Mutating a minibinder against a restriction endonuclease S subunit

A lone tryptophan stands out in this binding site, set between an extended loop and a helical surface rich in leucine and isoleucine. The target is restriction endonuclease subunit S from Bacteroidaceae, possibly just one domain of it, and the binder is a helical protein of 65 residues. All structures and effects on binding here are computational judgements of a predicted interface, and none is measured.

Target: MANNNENKILNVPNLRFPEFSGEWVTKSINDLAVVIGGGTPDTTVKSYWDGEIQWFTPSEIGKNKYVDSSLRTITEVGLNNSSAKLLPPNTILLSSRATIGECSLSLRECATNQGFQCLVSKKCNVDFLYYLIQTKKKDLIRKSCGSTFLEISANEVRKIQVSVPSDVEQQKIAELLSLIDERIATQNKII

Starting binder: MTAEELLTLIKEFVEENGVDESFLRYARSFILYRLDPDNWGPEGQRAADDFKRRFDEYVEEVKRR

Computed backbone of the complex, before any changes:
Amino acid sequence: MANNNENKILNVPNLRFPEFSGEWVTKSINDLAVVIGGGTPDTTVKSYWDGEIQWFTPSEIGKNKYVDSSLRTITEVGLNNSSAKLLPPNTILLSSRATIGECSLSLRECATNQGFQCLVSKKCNVDFLYYLIQTKKKDLIRKSCGSTFLEISANEVRKIQVSVPSDVEQQKIAELLSLIDERIATQNKII
Amino acid sequence: MTAEELLTLIKEFVEENGVDESFLRYARSFILYRLDPDNWGPEGQRAADDFKRRFDEYVEEVKRR
């Protein structure tokens, strides 16, 4: 028996820029981004490594909003002979193991090891999505499984539900959070 | 408090008092908390009131130095 007489709960945030109104729309991560896992080229094959493609591991992300240069790099041959995937600039590098839910934005094309479920934004504002996925860290950990090491699958990441506003509102929210992150980054660089 | 007012407070604080990483990370966490619909009810509103109170207290503490 459906109860259509229940009080309607509006999907409206209560911390908001005054020029915006209306409900946010519930979407899945799959609606907003392509979820891409990574891989590790055979470490015994020297021709796979020390190339021009940045290749990140979970220890290299999460501290800073942006990442650019990785500790190790791979070649195109290494990329093509492994499960590693080439990701475009401004990909959200989301850790799926050990530090589940930590993330950074790539500045360049890159690849990752298998400890990631990276998000390549479709039409969603990528800076906004970078902040939005951070609100889901507890959900990501809860949906992780494994007896020895917890990890979250690409399919579970795709199912995560979020609420999003218009593109203009996404941009203003991202600008607010970016201001904060830029000030923190500037201070840490000086020290 | 609106998001516009929060933005203005953060900008003015940094310009007048410099960067305080602890305060900025607190503000960041507060904004993220408010992006989640689970927190748009009465508890979320109390968190907003608490943030404003603690911000005002922190500004007063900094000015005493």

The binder's first helix lies against target Leu176, Leu179 and Ile180. Its second runs from target Ile184 to Thr135 and Ile173, and the following loop meets target Asn11 to Asn14 and that tryptophan, Trp24. Each trial mutates the template, meaning the best design so far, and is compared with it.

The first trial, p.Leu7Lys/p.Arg28Lys, leaves computed binding about where it was. In the first helix, Lys7 rests on target Leu176 as the leucine does, presumably through its aliphatic stem. In the second, Lys28 gives up the arginine's hydrogen bond to target Gln134 but keeps the salt bridge to Asp181 and the packing against Tyr131 and Ile180. Neither mutation is retained.

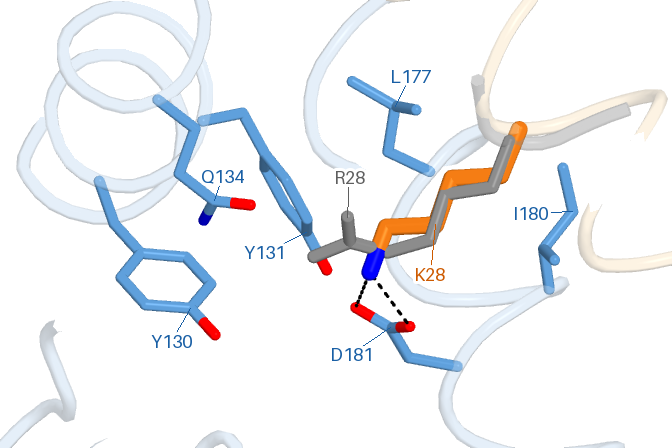
Binder p.Arg28Lys near target Tyr131, Gln134 and Asp181, with the old side chain gray, the new one orange and target residues blue, as in every close-up. Dashes in these pictures mark polar contacts in a single prediction; only those that persist from model to model count as bonds in the text.

Near the binder's N-terminus, p.Glu4Arg is predicted to be harmless. Both side chains lie against target Phe17 and Pro18. The arginine adds a salt bridge to target Glu19 but also brings its positive charge close to target Lys172, so attraction and repulsion may cancel. The template keeps Glu4.

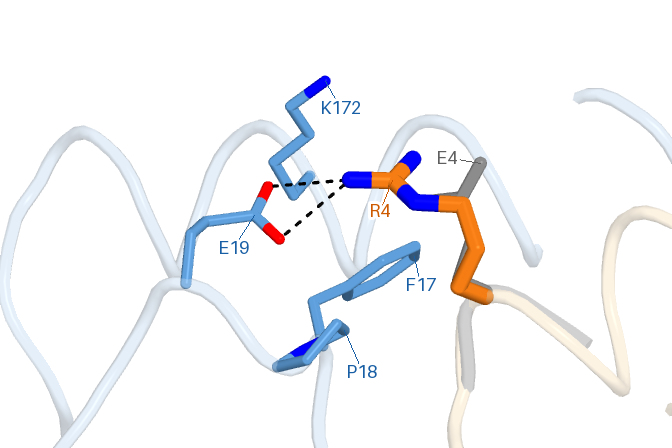
Binder p.Glu4Arg with target Phe17, Pro18, Glu19 and Lys172.

With p.Trp40Val, in the loop after the second helix, the modelled interface deteriorates. The binder's tryptophan spreads across target Asn11, Val12, Pro13 and Trp24, while its backbone hydrogen-bonds to Asn14. Valine touches only Asn14, without that bond. Binder Pro37 picks up target Asn11 and Val12, but this apparently cannot replace a broad aromatic face, and Trp40 stays.

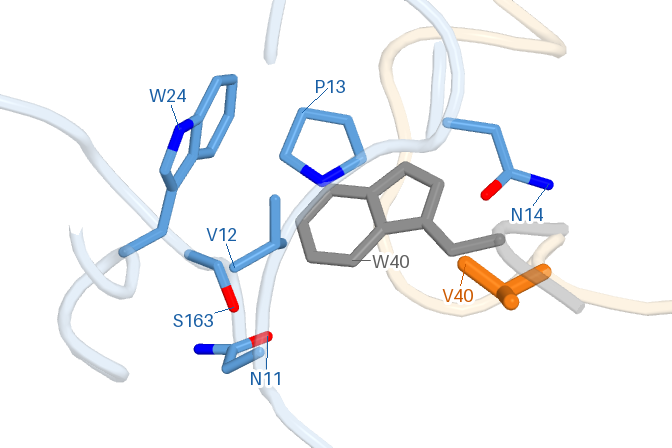
Binder p.Trp40Val beside target Asn11 to Asn14, Trp24 and Ser163.

The pair p.Glu4Lys/p.Val19Ile makes no real difference in silico and is set aside. Lys4 still touches target Pro18 but leaves Phe17. In the loop between the first two helices, the larger Ile19 adds target Thr186 to the valine's contacts with Arg183 and Gln187. These look like small exchanges at the margins of the site.

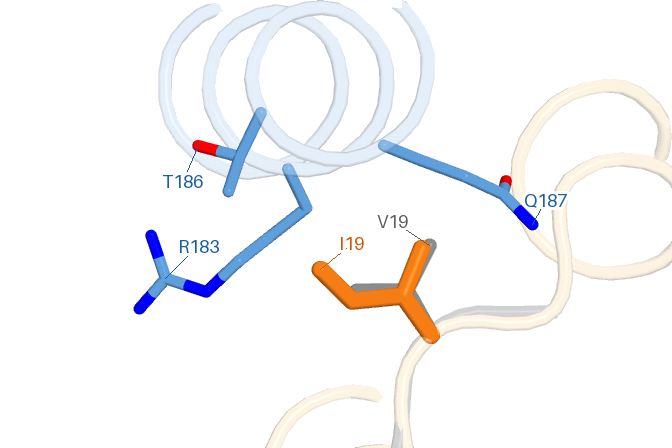
Binder p.Val19Ile with target Arg183, Thr186 and Gln187.

Computed binding goes down with p.Arg28Ile/p.Phe30Val, both in the second helix. Ile28 packs against target Leu177 and Ile180 but cannot supply the salt bridge to Asp181 or the hydrogen bond to Gln134, and it loses Tyr131. Val30 gives up the phenylalanine's marginal contact with target Leu15. The lost charge pair is a plausible cause, although the two mutations cannot be separated here. Both are discarded.

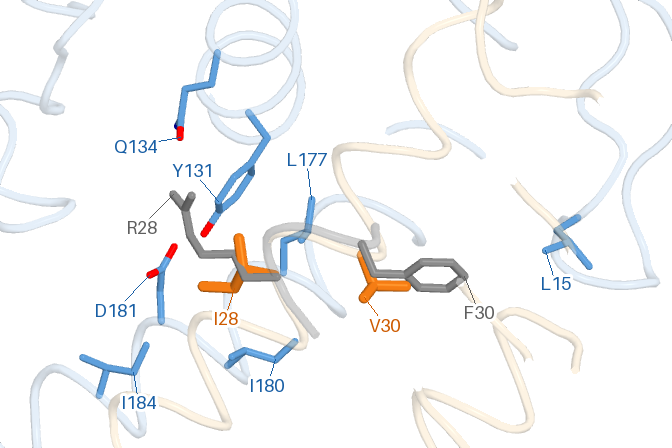
Binder p.Arg28Ile/p.Phe30Val among target residues including Leu15, Gln134, Leu177, Ile180 and Asp181.

At the end of the second helix, p.Leu35Val underperforms in silico by a wide margin. Leucine reaches target Thr135 and Ile173, whereas valine touches Leu15 instead. The neighbourhood rearranges too: binder Trp40 loses target Asn11 and Val12 to Pro37, and binder Arg34 loses its hydrogen bond to Asn14. Valine is shorter, branches close to the backbone and suits helices less well, so it probably both underfills this spot and unsettles the next loop. Leu35 stays.

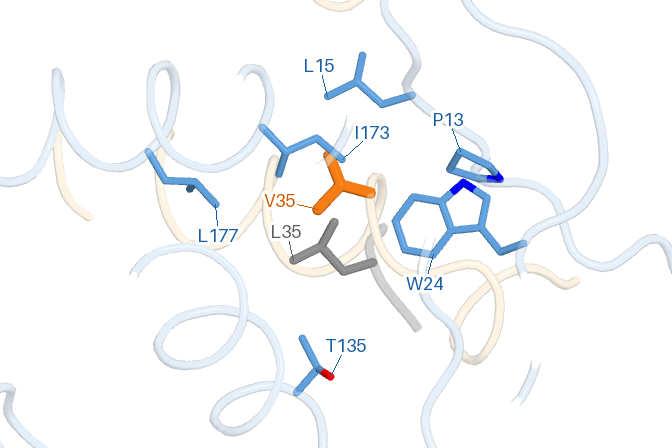
Binder p.Leu35Val with target residues including Leu15, Trp24, Thr135 and Ile173.

Taken alone, p.Arg28Lys is neutral in the prediction. Lysine again packs on target Tyr131 and Ile180 and pairs with Asp181, without bonding to Gln134. That hydrogen bond therefore seems dispensable as long as a long, positive side chain remains. With nothing gained, the template keeps arginine.

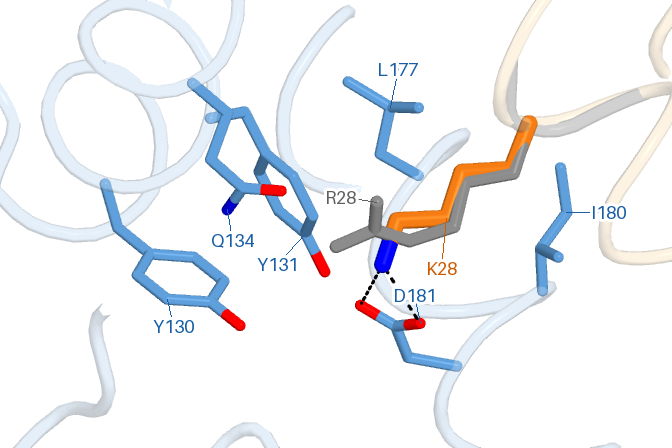
Binder p.Arg28Lys with target residues including Tyr131, Gln134, Ile180 and Asp181.

The modelled interface holds its level with p.Leu24Lys/p.Arg34Phe, at opposite ends of the second helix. Lys24 retains the leucine's contacts with target Arg183 and Ile184 but loses Ile180. Phe34 lies on target Asn14 and Leu15 without the arginine's hydrogen bond to Asn14. Meanwhile binder Leu6 and Leu7 gain contacts along target Leu15 to Phe17, which may offset the losses. The pair is not adopted.

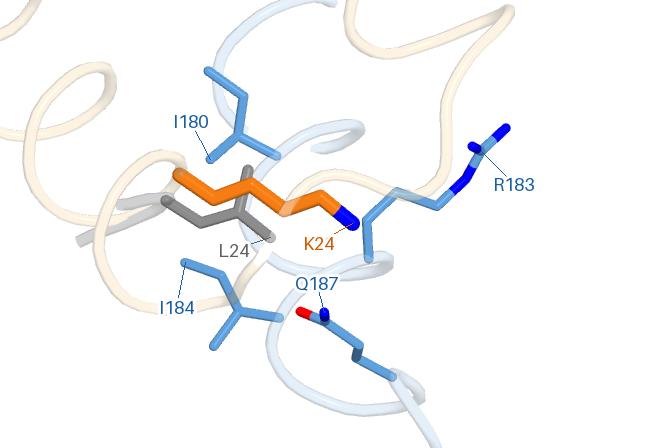
Binder p.Leu24Lys with target Ile180, Arg183, Ile184 and Gln187.

In the first helix, p.Val14Thr scarcely moves computed binding. Threonine, about the size of valine but bearing a hydroxyl, turns a glancing contact with target Arg183 into steady packing, while binder Val19 loses its own contact with that arginine. One contact seems to stand in for the other, and Val14 remains.

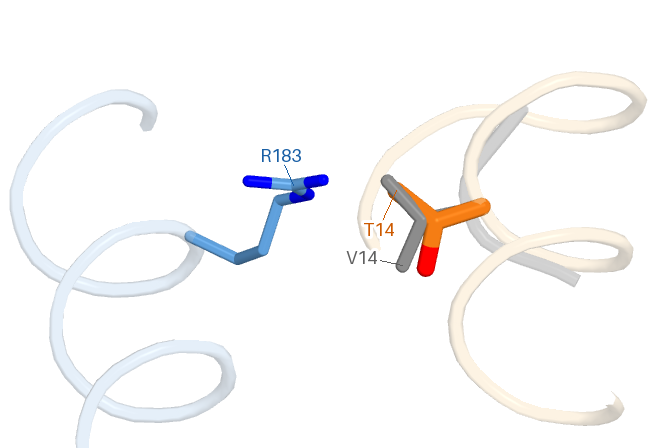
Binder p.Val14Thr next to target Arg183.

The loop mutation p.Val19Ser is predicted to do no harm and no good. The small, polar serine still touches target Gln187 but no longer Arg183. Since isoleucine was also tolerated here, in a double mutant, the position appears to contribute little through size or hydrophobicity. The template is unchanged.

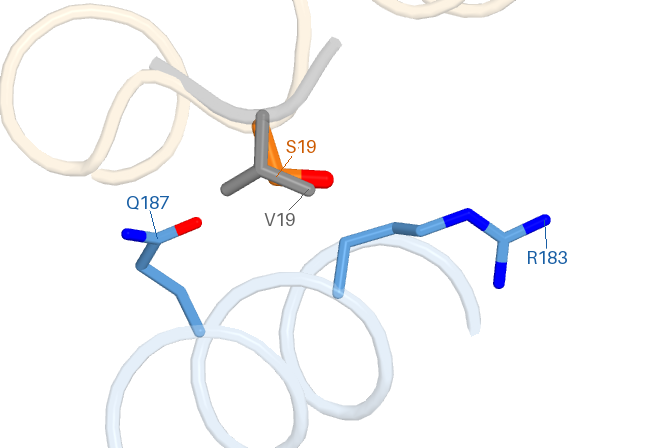
Binder p.Val19Ser with target Arg183 and Gln187.

In the third helix, p.Gln45Thr performs on a par with the template in silico. Glutamine only brushes target Asn14, while threonine hydrogen-bonds to it. A backbone bond to Asn14 also passes from binder Trp40 to Asn39. The polar contacts around this asparagine are reshuffled without evident profit, so Gln45 stays.

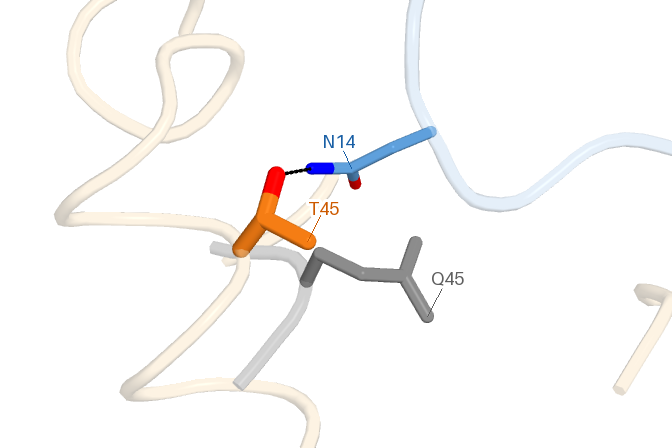
Binder p.Gln45Thr next to target Asn14.

With p.Arg34Asn/p.Ala48Leu, the modelled interface improves. Asn34 keeps target Leu15 but drops the arginine's packing and hydrogen bond with Asn14. In the third helix, where alanine made no lasting contact, Leu48 now reaches both Asn14 and Leu15. Binder Leu6 also gains target Leu15, binder Leu35 gains target Trp24, and a backbone bond to Asn14 moves from Trp40 to Gly41. The shorter residue at 34 may make room for leucine to bury the target's loop more fully, but neither mutation is tested alone. Both enter the template.

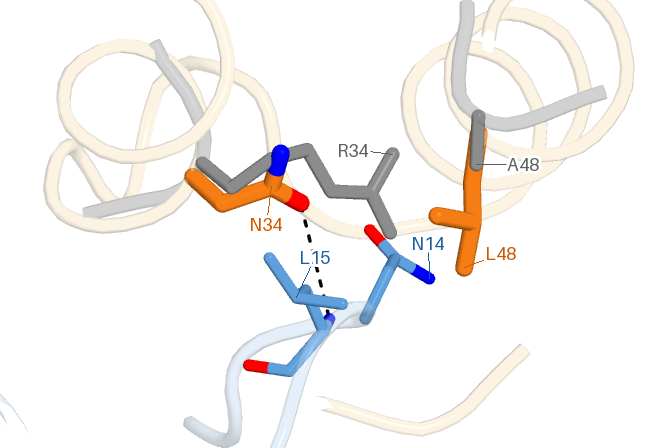
Binder p.Arg34Asn/p.Ala48Leu with target Asn14 and Leu15.

On that template, p.Gly18Asp is predicted to be helpful. Glycine, in the loop after the first helix, has no stable contact with the target, and aspartate only grazes Gln187, which hardly explains the gain. The larger change is distant: binder Leu7 settles onto target Leu15, Arg16 and Phe17, while Ala3 releases Leu15 and Arg16, including its backbone hydrogen bond. Replacing a flexible glycine might alter how the first helix sits, but that is conjecture. Asp18 is carried forward.

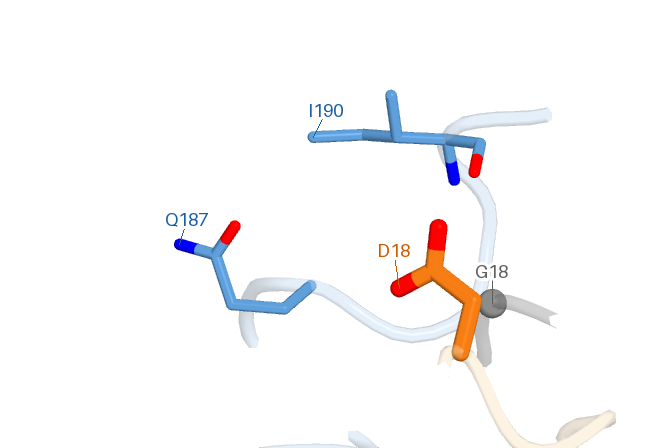
Binder p.Gly18Asp with target Gln187 and Ile190.

The combination p.Leu35Tyr/p.Gln45Lys underperforms in silico. In the current template, Leu35 occupies a largely hydrophobic pocket of target Trp24, Phe128, Leu132, Thr135 and Ile173, of which tyrosine keeps only Trp24 and Ile173. Lys45 loses the glutamine's faint touch on target Asn14, and the backbone bonds from binder Trp40 and Gly41 to Asn14 disappear. A bulky ring with a polar tip may sit badly in the pocket, though the lysine could share the blame. Neither is kept.

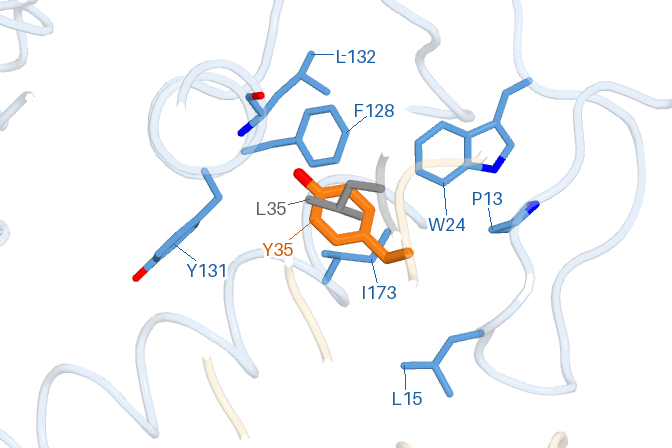
Binder p.Leu35Tyr with target residues including Trp24, Phe128, Leu132 and Ile173.

At the start of the second helix, p.Glu21Asn leaves computed binding essentially unchanged. Asparagine keeps the glutamate's contact with target Ile184, packs on Gln187, and forms a backbone hydrogen bond to Gln187 and a further hydrogen bond to Asn188. At this edge of the site, such bonds may simply replace bonds to water. Glu21 remains.

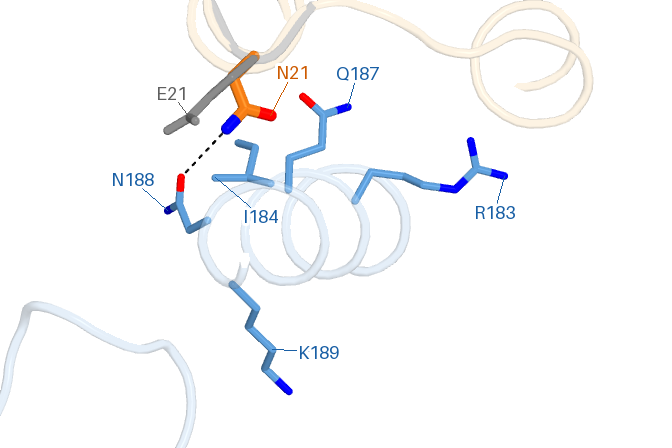
Binder p.Glu21Asn with target residues including Ile184, Gln187 and Asn188.

The single mutation p.Leu35Phe matches the template in silico. Phenylalanine preserves all of the leucine's pocket contacts and adds target Tyr131, although binder Asp36 loses its salt bridge to target Lys136. The pocket evidently accepts an aromatic ring in the model, which suggests that the earlier tyrosine pair suffered from the hydroxyl or from Lys45, more than from the ring itself. Leucine is retained.

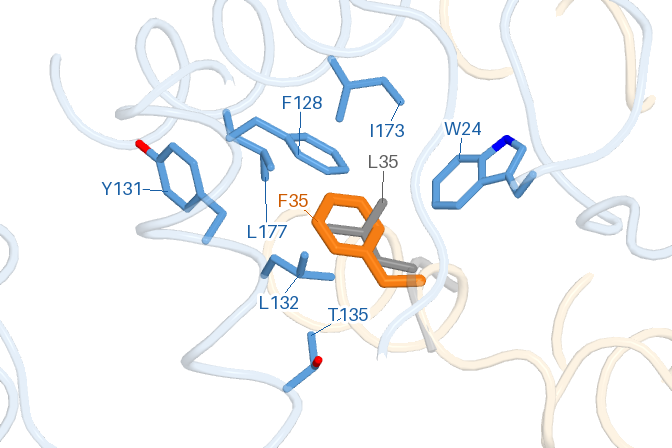
Binder p.Leu35Phe with target residues including Trp24, Phe128, Tyr131, Leu132, Thr135 and Ile173.

Just beyond the second helix, p.Asp36Leu is predicted to be harmless. The aspartate's salt bridge to target Lys136 gives way to leucine packing against Thr135 and Lys136. Either the charge pair is worth little or the nonpolar contact compensates for it, and the template keeps Asp36.

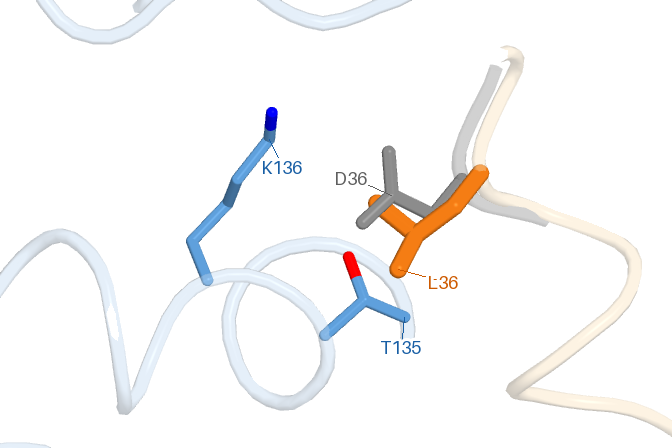
Binder p.Asp36Leu with target Thr135 and Lys136.

Within the second helix, p.Ala27Ser has no appreciable effect on the modelled interface. Alanine and serine both sit at the limit of contact with target Ile180, so the added hydroxyl seems to have little to engage or disturb. It is not taken up.

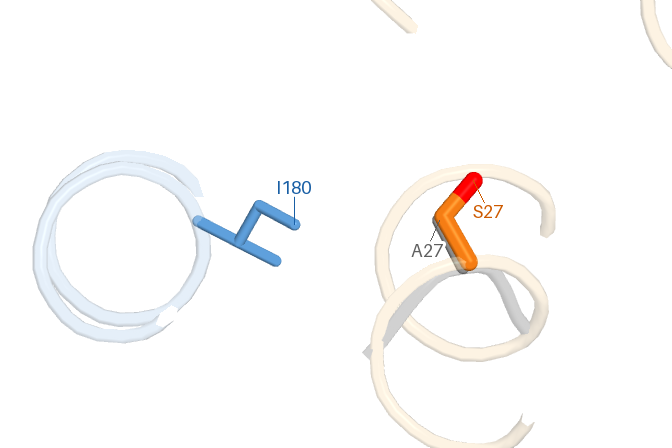
Binder p.Ala27Ser next to target Ile180.

The best design overall is p.Gly18Asp/p.Arg34Asn/p.Ala48Leu. It outperforms the starting binder in silico by a large margin, and its interface is predicted with confidence.

Final binder: MTAEELLTLIKEFVEENDVDESFLRYARSFILYNLDPDNWGPEGQRALDDFKRRFDEYVEEVKRR

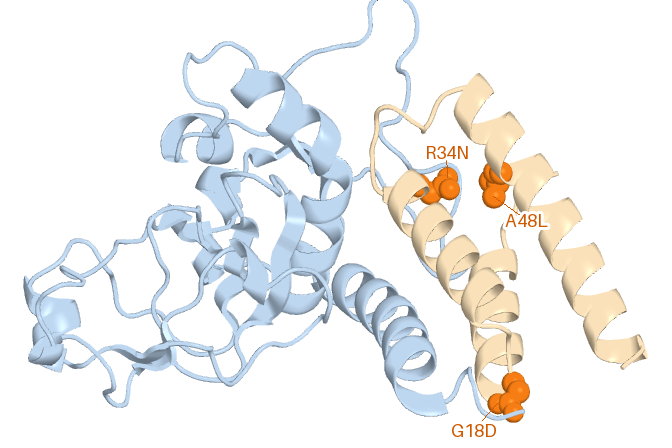
The final complex, with the target pale blue, the binder pale orange and side chains that differ from the start as orange spheres.

The predictions favor a binder that covers the target's hydrophobic patches with side chains large enough to reach them. Binder position 35 needs a sizeable nonpolar residue, leucine or phenylalanine, in the pocket formed by target Trp24, Phe128, Leu132, Thr135 and Ile173. Position 40 favors tryptophan across target Asn11 to Pro13 and Trp24, with the surrounding backbone bonding to Asn14. Leu48 together with Asn34 suits target Asn14 and Leu15. Position 28 appears best served by arginine or lysine opposite target Asp181, and aspartate is preferred to glycine at 18, for reasons that remain unclear. Binder Leu7, Leu24, Ile31 and Leu32 complete the nonpolar face, though lysine is tolerated at 7 and 24 in double mutants and the other two are untested.

The clearest change to avoid is shrinking binder position 35 or 40 to valine. Ile28 with Val30, and Tyr35 with Lys45, are also disfavored as pairs. At the rim, positions 4, 14, 19, 21 and 36 accept the substitutions tried, but an extra contact, hydrogen bond or salt bridge there does little for predicted binding.